The starting design is an antibody Fv modelled against pullulanase from Succinivibrionaceae, sitting mainly on a helical stretch near the end of the target sequence, which may be just one domain of the enzyme. All structures and binding effects here come from computation, and none has been measured in a laboratory.

Target sequence: MNSTKKMMITSVAAVFLLSSCSSNNAPVASLVPGGFSINEKAVYLRGEMNDYEVSESYRLRKDDEDTYCTVATLRADWAPYKFKFADADWSDGSNFGYRNPPGILHEGSAPVELSANSKFEEISFYPKSDGVYRFCLIKDDNRFFASVQKTSHRSLLSMAQLMKLSKAN

Starting design: VH: EVQLQESGPGLVKPSQSLSLTCTVTGYSIDDYDILNWLRQLPGNKLEWMGYIFFFDLTLYNPSLKRRISITRDTSKNQFFLQLNSVTTEDTATYYCARSEEDDGETKDYWGQGTSVTVSS VL: DIQMTQTTSSLSASLGDRVTISCRASQDIDEELNWYQQKPDGTVKLLIYYADNLESGVPSRFSGSGSGTDYSLTISNLDQDDIATYFCQQDDDMPLTFGGGTKLEIK

The two are predicted to dock like this:
Amino acid sequence: MNSTKKMMITSVAAVFLLSSCSSNNAPVASLVPGGFSINEKAVYLRGEMNDYEVSESYRLRKDDEDTYCTVATLRADWAPYKFKFADADWSDGSNFGYRNPPGILHEGSAPVELSANSKFEEISFYPKSDGVYRFCLIKDDNRFFASVQKTSHRSLLSMAQLMKLSKAN
Amino acid sequence: EVQLQESGPGLVKPSQSLSLTCTVTGYSIDDYDILNWLRQLPGNKLEWMGYIFFFDLTLYNPSLKRRISITRDTSKNQFFLQLNSVTTEDTATYYCARSEEDDGETKDYWGQGTSVTVSS
Amino acid sequence: DIQMTQTTSSLSASLGDRVTISCRASQDIDEELNWYQQKPDGTVKLLIYYADNLESGVPSRFSGSGSGTDYSLTISNLDQDDIATYFCQQDDDMPLTFGGGTKLEIK
Repeated sequence: MNSTKKMMITSVAAVFLLSSCSSNNAPVASLVPGGFSINEKAVYLRGEMNDYEVSESYRLRKDDEDTYCTVATLRADWAPYKFKFADADWSDGSNFGYRNPPGILHEGSAPVELSANSKFEEISFYPKSDGVYRFCLIKDDNRFFASVQKTSHRSLLSMAQLMKLSKAN
Repeated sequence: EVQLQESGPGLVKPSQSLSLTCTVTGYSIDDYDILNWLRQLPGNKLEWMGYIFFFDLTLYNPSLKRRISITRDTSKNQFFLQLNSVTTEDTATYYCARSEEDDGETKDYWGQGTSVTVSS
Repeated sequence: DIQMTQTTSSLSASLGDRVTISCRASQDIDEELNWYQQKPDGTVKLLIYYADNLESGVPSRFSGSGSGTDYSLTISNLDQDDIATYFCQQDDDMPLTFGGGTKLEIK
């Protein structure tokens, strides 16, 4: 095993608020301690894996440059799992669903492009096995993408260490 | 020094539920810890049963998933195993363990194990 | 499930010997392989993680090697404290699985 590091990065939140109309404004991403927000609203994984619950355990958090992730336990015999990334109120600008049909992810699929003003465009993910899966929102300029990858046990250990050091609330 | 200790009844009747407690000392467990239950069946067969991890998410061995429940209580510094509808095939030594990574190094802290017999 | 096989179930050796314990996975596990020591009293300790990394506090006479499906634990200069059963365990895919163990005895 390589003694791979890991860098705990303290994010400095730069608040640049834009007054947005409800439907077509580009989302304004911001970072608060340990969390990802759009237009100052926390964004969560919401779907069949968690009954669309708003919970801190499913809040997207920075994983890498322009990549924001959370994890969920999935069962292969319940496939597919429909999901979105959204704030608590399903607000325009922070309600992410597939931009173009069919909005399907398999393990190893290319990321699916998202619209931030989704209503019914849920992504369907097909896990091949029971396990912990990492759900990511990827920002590329004004475009957003979704990816889902199965998480290894070692990656969970690394995430646990990082979360303990950051004391994410 | 981090220590884990299993406790619970050593004898359980078939069709009943097995309940075990892991008590942690020397470390305060929290919502980010990865906390395992394992067992050693006759013939040296070690089996990972499951773990509880971030914000009480759980993952269970498919062989047990409809019978197993793992929970934790950070205010008591404990986590728990419940195994329902036991049979004599559940007779084993049960271990609790905490998994972590510290500066790229994997670390495991195992309890000493507790023997459970399922018998009429 | 990934099956882990330790074909040698027990092994006898003399103090000071060098022994090698083998472990085979049913598929490539990309060096996601750990070795555990279980003492006769039931105490379990992690010795080697990620195929060849020695856990802090473990004597340097222990070493791990291997890749793909084939892995080995080597104990040099065998000591009385090495009487134990040794298990390999993969953490490449869930569920986590163990080998059947190799019991080491000293003559």

Numbering is sequential along each chain, not by an antibody scheme. Heavy I34, F53 and F54 cover a hydrophobic patch that includes target L156, L157, A160 and M163. Around it, heavy D30 and D33 form salt bridges with target K164, and acidic light-chain residues pair with target K150 and R154. This design is the first baseline, and any variant that outranks the baseline replaces it.

What does heavy F54S do, given that this CDR-H2 phenylalanine rests against target V71, L156, M159, A160 and M163?

Prediction: The modelled interaction gets weaker, and the baseline stays. Serine makes no lasting contact, and the salt bridge from heavy D30 to target K164 is lost. A small polar side chain probably leaves this greasy surface uncovered.

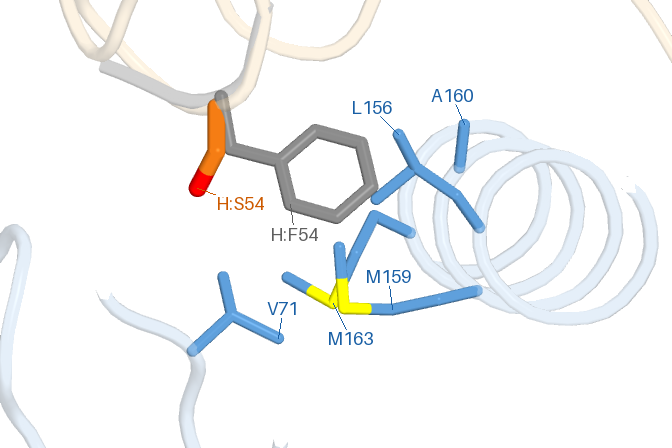
Heavy F54S beside target V71, L156, M159, A160 and M163, with the old side chain gray, the new one orange and target residues blue. Here and below, any dashes link polar atoms that lie close in one sampled model; the text goes by what most predictions agree on, which may be fewer bonds.

Light M94, in CDR-L3, only grazes target H153. How does light M94F fare?

Prediction: It ranks better and becomes the baseline. The ring lies against target S152, H153 and L156, apparently filling space that the flexible methionine leaves open.

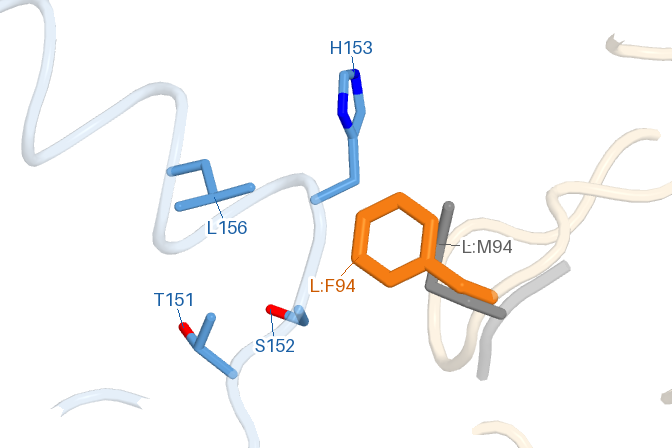
Light M94F with target T151, S152, H153 and L156.

What about heavy I34M, where the CDR-H1 isoleucine touches target L156 and L157?

Prediction: This mutation is predicted to improve binding and is carried forward. Methionine keeps both leucine contacts and adds target H153, plausibly because its unbranched chain reaches farther. Heavy F55 also picks up target M163.

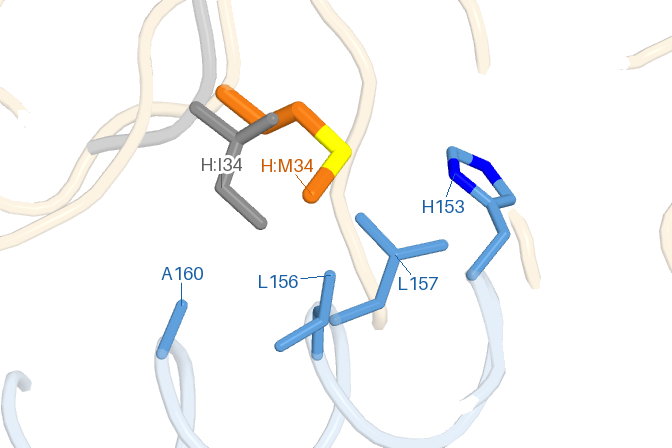
Heavy I34M with target H153, L156, L157 and A160.

Heavy Y51 in CDR-H2 touches target H153 and L156, heavy E101 in CDR-H3 lies against target L157 and hydrogen-bonds to S158, and light E31 in CDR-L1 has no steady partner. What follows from heavy Y51F + heavy E101Y + light E31D?

Prediction: The modelled interaction gets stronger, and all three join the baseline. Heavy F51 keeps target L156, while heavy Y101 lies along target R154, L157 and S158 and hydrogen-bonds to R154. Light D31 remains unengaged. Heavy F53 gains target L157 and A160, though heavy Y27 and D33 release target K164. Better coverage of the helix may outweigh those lost polar links, but no single mutation can be credited.

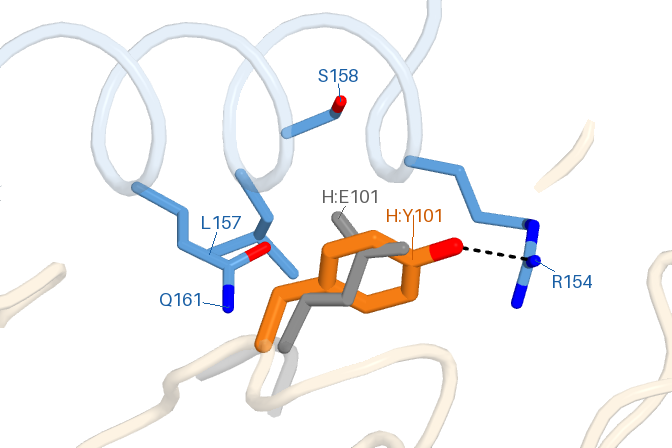
Heavy E101Y with target R154, L157, S158 and Q161.

Heavy F55 in CDR-H2 contacts target S57, R61 and M163, and light L96 in CDR-L3 meets target H153. How does heavy F55T + light L96N compare?

Prediction: It ranks far worse and is dropped. Threonine retains only target S57, asparagine hardly reaches target H153, and the binder shifts position. Lost hydrophobic packing is a likely cause, at either site or both.

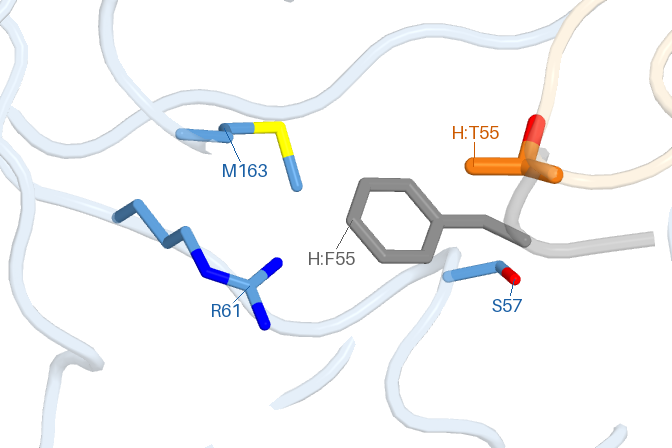
Heavy F55T with target S57, R61 and M163.

Heavy F51 touches target L156, light D92 in CDR-L3 brushes target S152, and light F94 covers target H153 and L156. What happens with heavy F51Y + light D92Y + light F94V?

Prediction: Predicted binding is greatly reduced, so the baseline holds. In a shifted pose, heavy Y51 meets target H153, light Y92 finds no stable partner, and light V94 just skims target D130. Losing the ring at light 94 may matter, given its earlier benefit, although this variant does not isolate it.

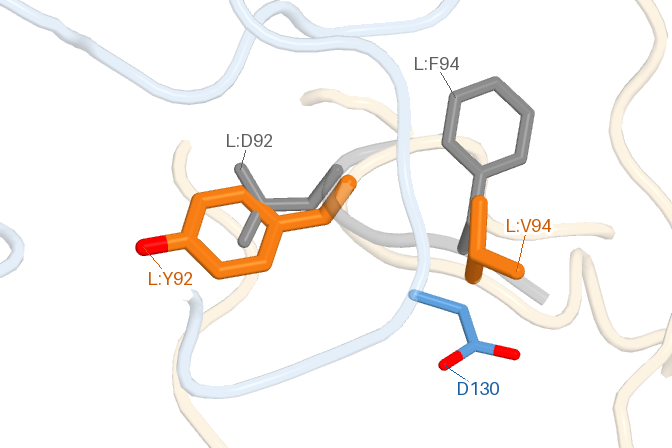
Light F94V + light D92Y with target D130, the old binder overlaid on the new pose.

Heavy T58 in CDR-H2 makes a backbone hydrogen bond to target T73. What is the effect of heavy T58N?

Prediction: The modelled interaction gets much weaker, and threonine stays. The backbone bond survives, but heavy F53, F54 and F55 lose target L157, A160 and R61 respectively, even as links to target K164 return. Branched threonine may help shape the loop, though the local contact does not explain so large a drop.

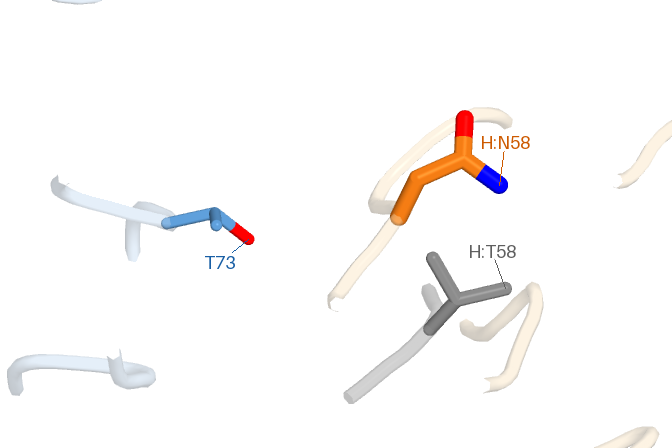
Heavy T58N with target T73.

In CDR-H2, heavy F53 sits against target L156, L157 and A160. Where does heavy F53S rank?

Prediction: Far worse than the baseline, which is retained. Serine has no steady hold on the target, the pose moves, and heavy M34 and F54 lose target H153 and V71 respectively. The ring appears to help seat the binder on the helix.

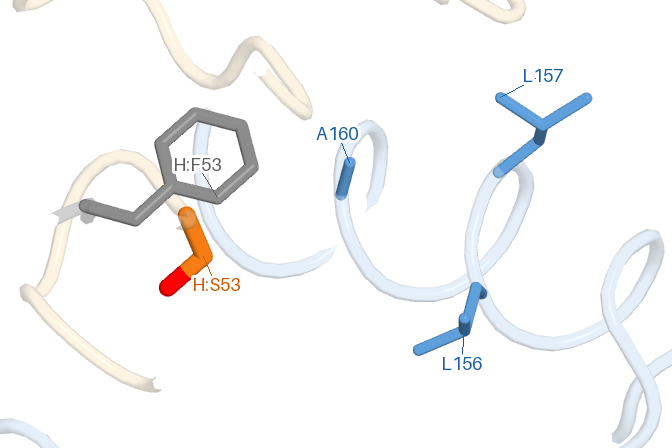
Heavy F53S with target L156, L157 and A160.

What does heavy F51M change, where the ring leans on target L156?

Prediction: It is predicted to impair binding and is not kept. Methionine only brushes target V132 and L156, and nearby heavy F53 loses target L157 and A160. A rigid ring may support the surrounding packing better than a flexible chain does.

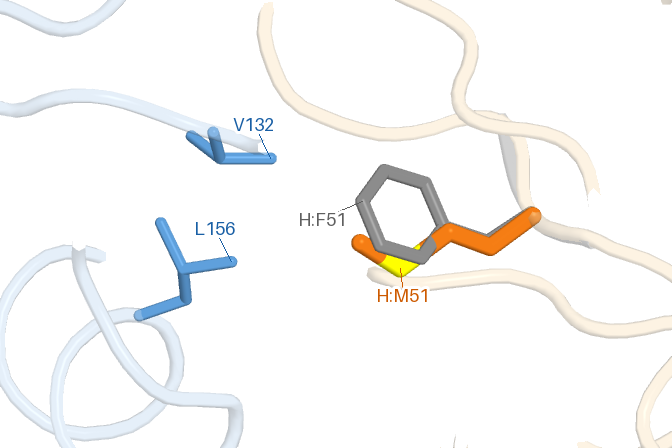
Heavy F51M with target V132 and L156, the old binder overlaid on the new pose.

How does heavy F53V fare, replacing the ring that meets target L156, L157 and A160?

Prediction: Predicted binding is reduced, and phenylalanine stays. Valine is hydrophobic, yet it makes no lasting target contact. Together with the serine variant, this suggests that the position needs reach as well as nonpolar character.

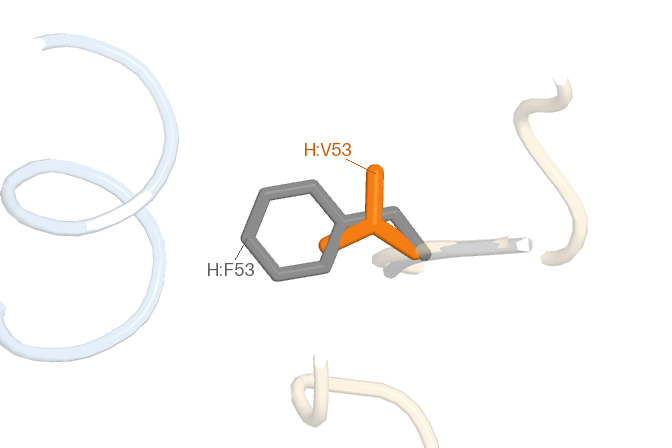
Heavy F53V, with the old binder overlaid on the new pose.

Along CDR-H2, heavy F53 touches target L156, L157 and A160, heavy F55 touches target S57, R61 and M163, and heavy L57 touches target A72 and V132. What comes of heavy F53W + heavy F55N + heavy L57R?

Prediction: The variant ranks far worse and is set aside. It cannot be placed reliably on the target, so its contacts are unknown. Extra bulk, a lost ring or a charge on a nonpolar surface could each contribute.

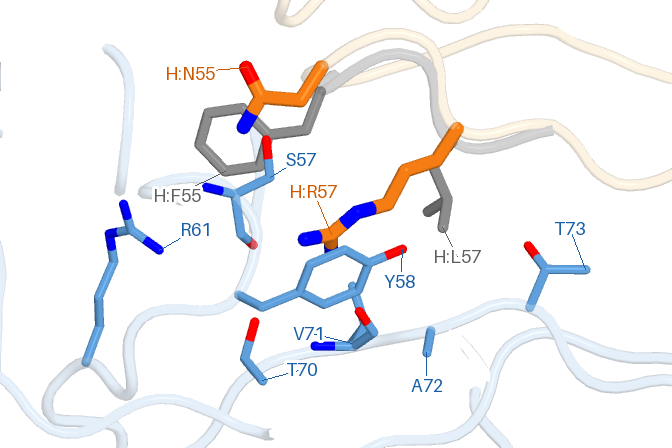
Heavy F55N + heavy L57R near target S57, R61, V71 and A72, the variant overlaid on the earlier design's pose.

With heavy F55 against target S57, R61 and M163, and light L96 against target H153, what does heavy F55D + light L96Y do?

Prediction: The pair is predicted to impair binding severely, and neither is kept. Tyrosine touches and hydrogen-bonds to target H153, but light D91 loses its hydrogen bond to that histidine and light F94 its packing there. Aspartate keeps only target S57, forming no salt bridge with R61. The missing heavy-chain ring, crowding by tyrosine, or both may be responsible.

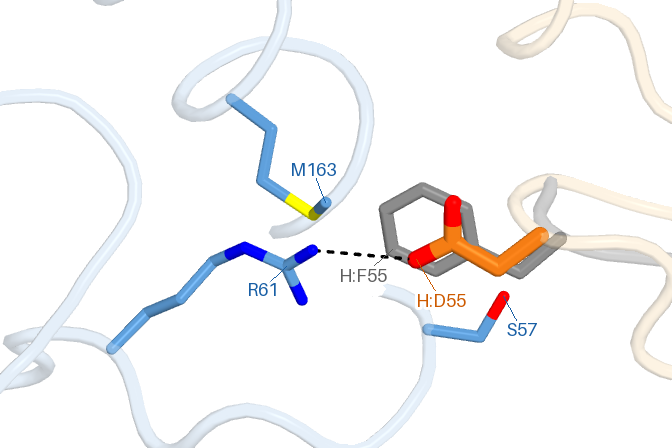
Heavy F55D with target S57, R61 and M163.

Heavy D108 in CDR-H3 has no regular target contact, and light D92 only skims target S152. How does heavy D108M + light D92E compare?

Prediction: Predicted binding is improved, making this the baseline. Light E92 forms a salt bridge with target K6, probably through glutamate's extra length. Heavy M108 stays off the target but could act indirectly, so the credit cannot be divided. Elsewhere, heavy S99 gains a hydrogen bond to target H153, while light L96 loses touch with that residue.

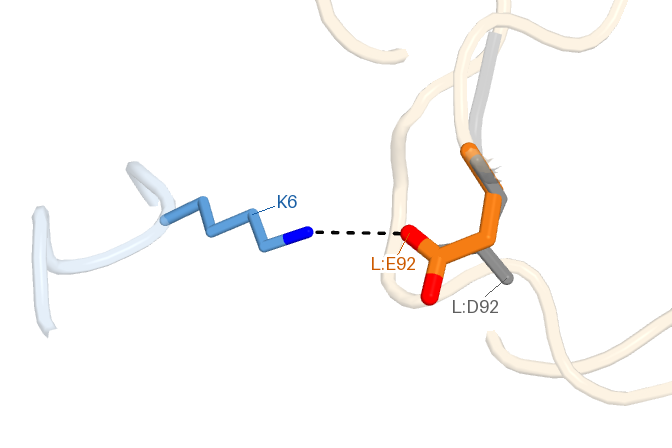
Light D92E with target K6, the old binder overlaid on the new pose.

Heavy Y101 now lies along target L157, S158 and Q161. What happens with heavy Y101F?

Prediction: Predicted binding is essentially unchanged, and the baseline keeps tyrosine. Phenylalanine touches the same residues, suggesting that the ring does the work and the hydroxyl adds little here.

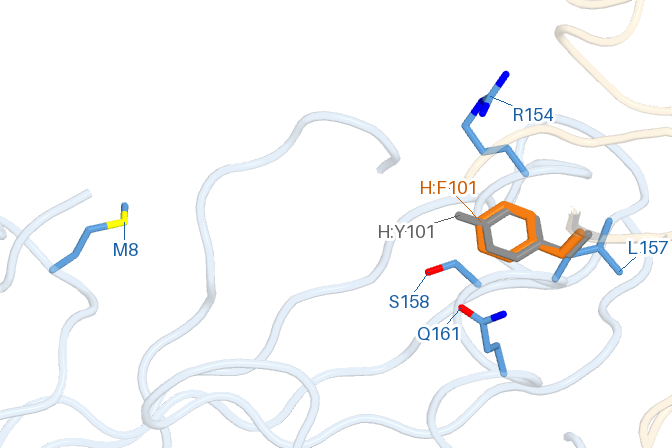
Heavy Y101F with target R154, L157, S158 and Q161.

Heavy Y32 in CDR-H1 contacts target M163, K164 and K167, while heavy F54 covers target V71, M159, A160 and M163. Where does heavy Y32F + heavy F54I rank?

Prediction: About level with the baseline, which stays. Heavy F32 preserves the tyrosine's contacts, whereas heavy I54 holds only target M163. Since serine ranks worse at heavy 54, hydrophobic bulk may be enough there, unless the two mutations offset each other.

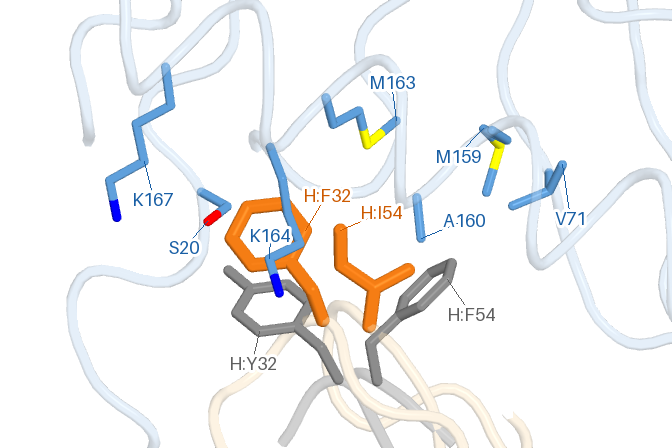
Heavy Y32F + heavy F54I with target V71, M159, A160, M163, K164 and K167.

The best design overall carries heavy I34M + Y51F + E101Y + D108M and light E31D + D92E + M94F. It ranks far better than the start, and its interface is predicted with confidence.

Best design: VH: EVQLQESGPGLVKPSQSLSLTCTVTGYSIDDYDMLNWLRQLPGNKLEWMGFIFFFDLTLYNPSLKRRISITRDTSKNQFFLQLNSVTTEDTATYYCARSEYDDGETKMYWGQGTSVTVSS VL: DIQMTQTTSSLSASLGDRVTISCRASQDIDDELNWYQQKPDGTVKLLIYYADNLESGVPSRFSGSGSGTDYSLTISNLDQDDIATYFCQQDEDFPLTFGGGTKLEIK

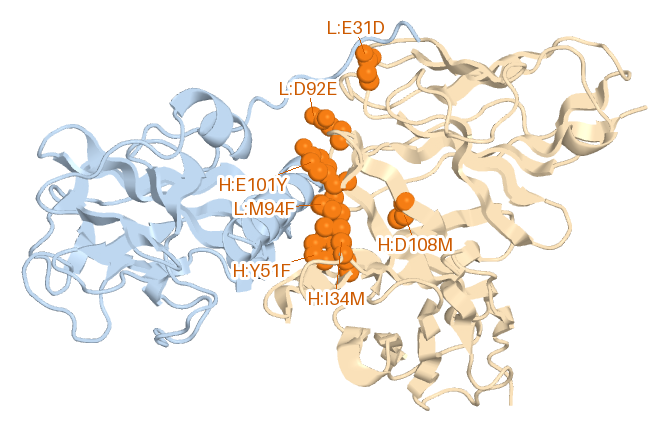
The whole final complex, with the target pale blue, the binder pale orange and side chains that differ from the start as orange spheres.

What does this target want from a binder?

The predictions favor broad hydrophobic coverage of target H153, L156, L157, A160 and M163. That means methionine at heavy 34, phenylalanine at heavy 51, heavy 53 and light 94, and a bulky nonpolar residue at heavy 54. Either tyrosine or phenylalanine appears to serve at heavy 32 and 101. Threonine is preferred over asparagine at heavy 58, and heavy F55 seems worth keeping, although it is only ever replaced alongside other mutations.

At the rim, the favored design sets acids against basic target residues: light E92 with target K6, light D93 with target K150, and light E32 and heavy E105 with target R154. The predictions disfavor small or polar replacements for the central CDR-H2 rings, and extra polar links to target K164 do not appear to make up for lost packing on the helix.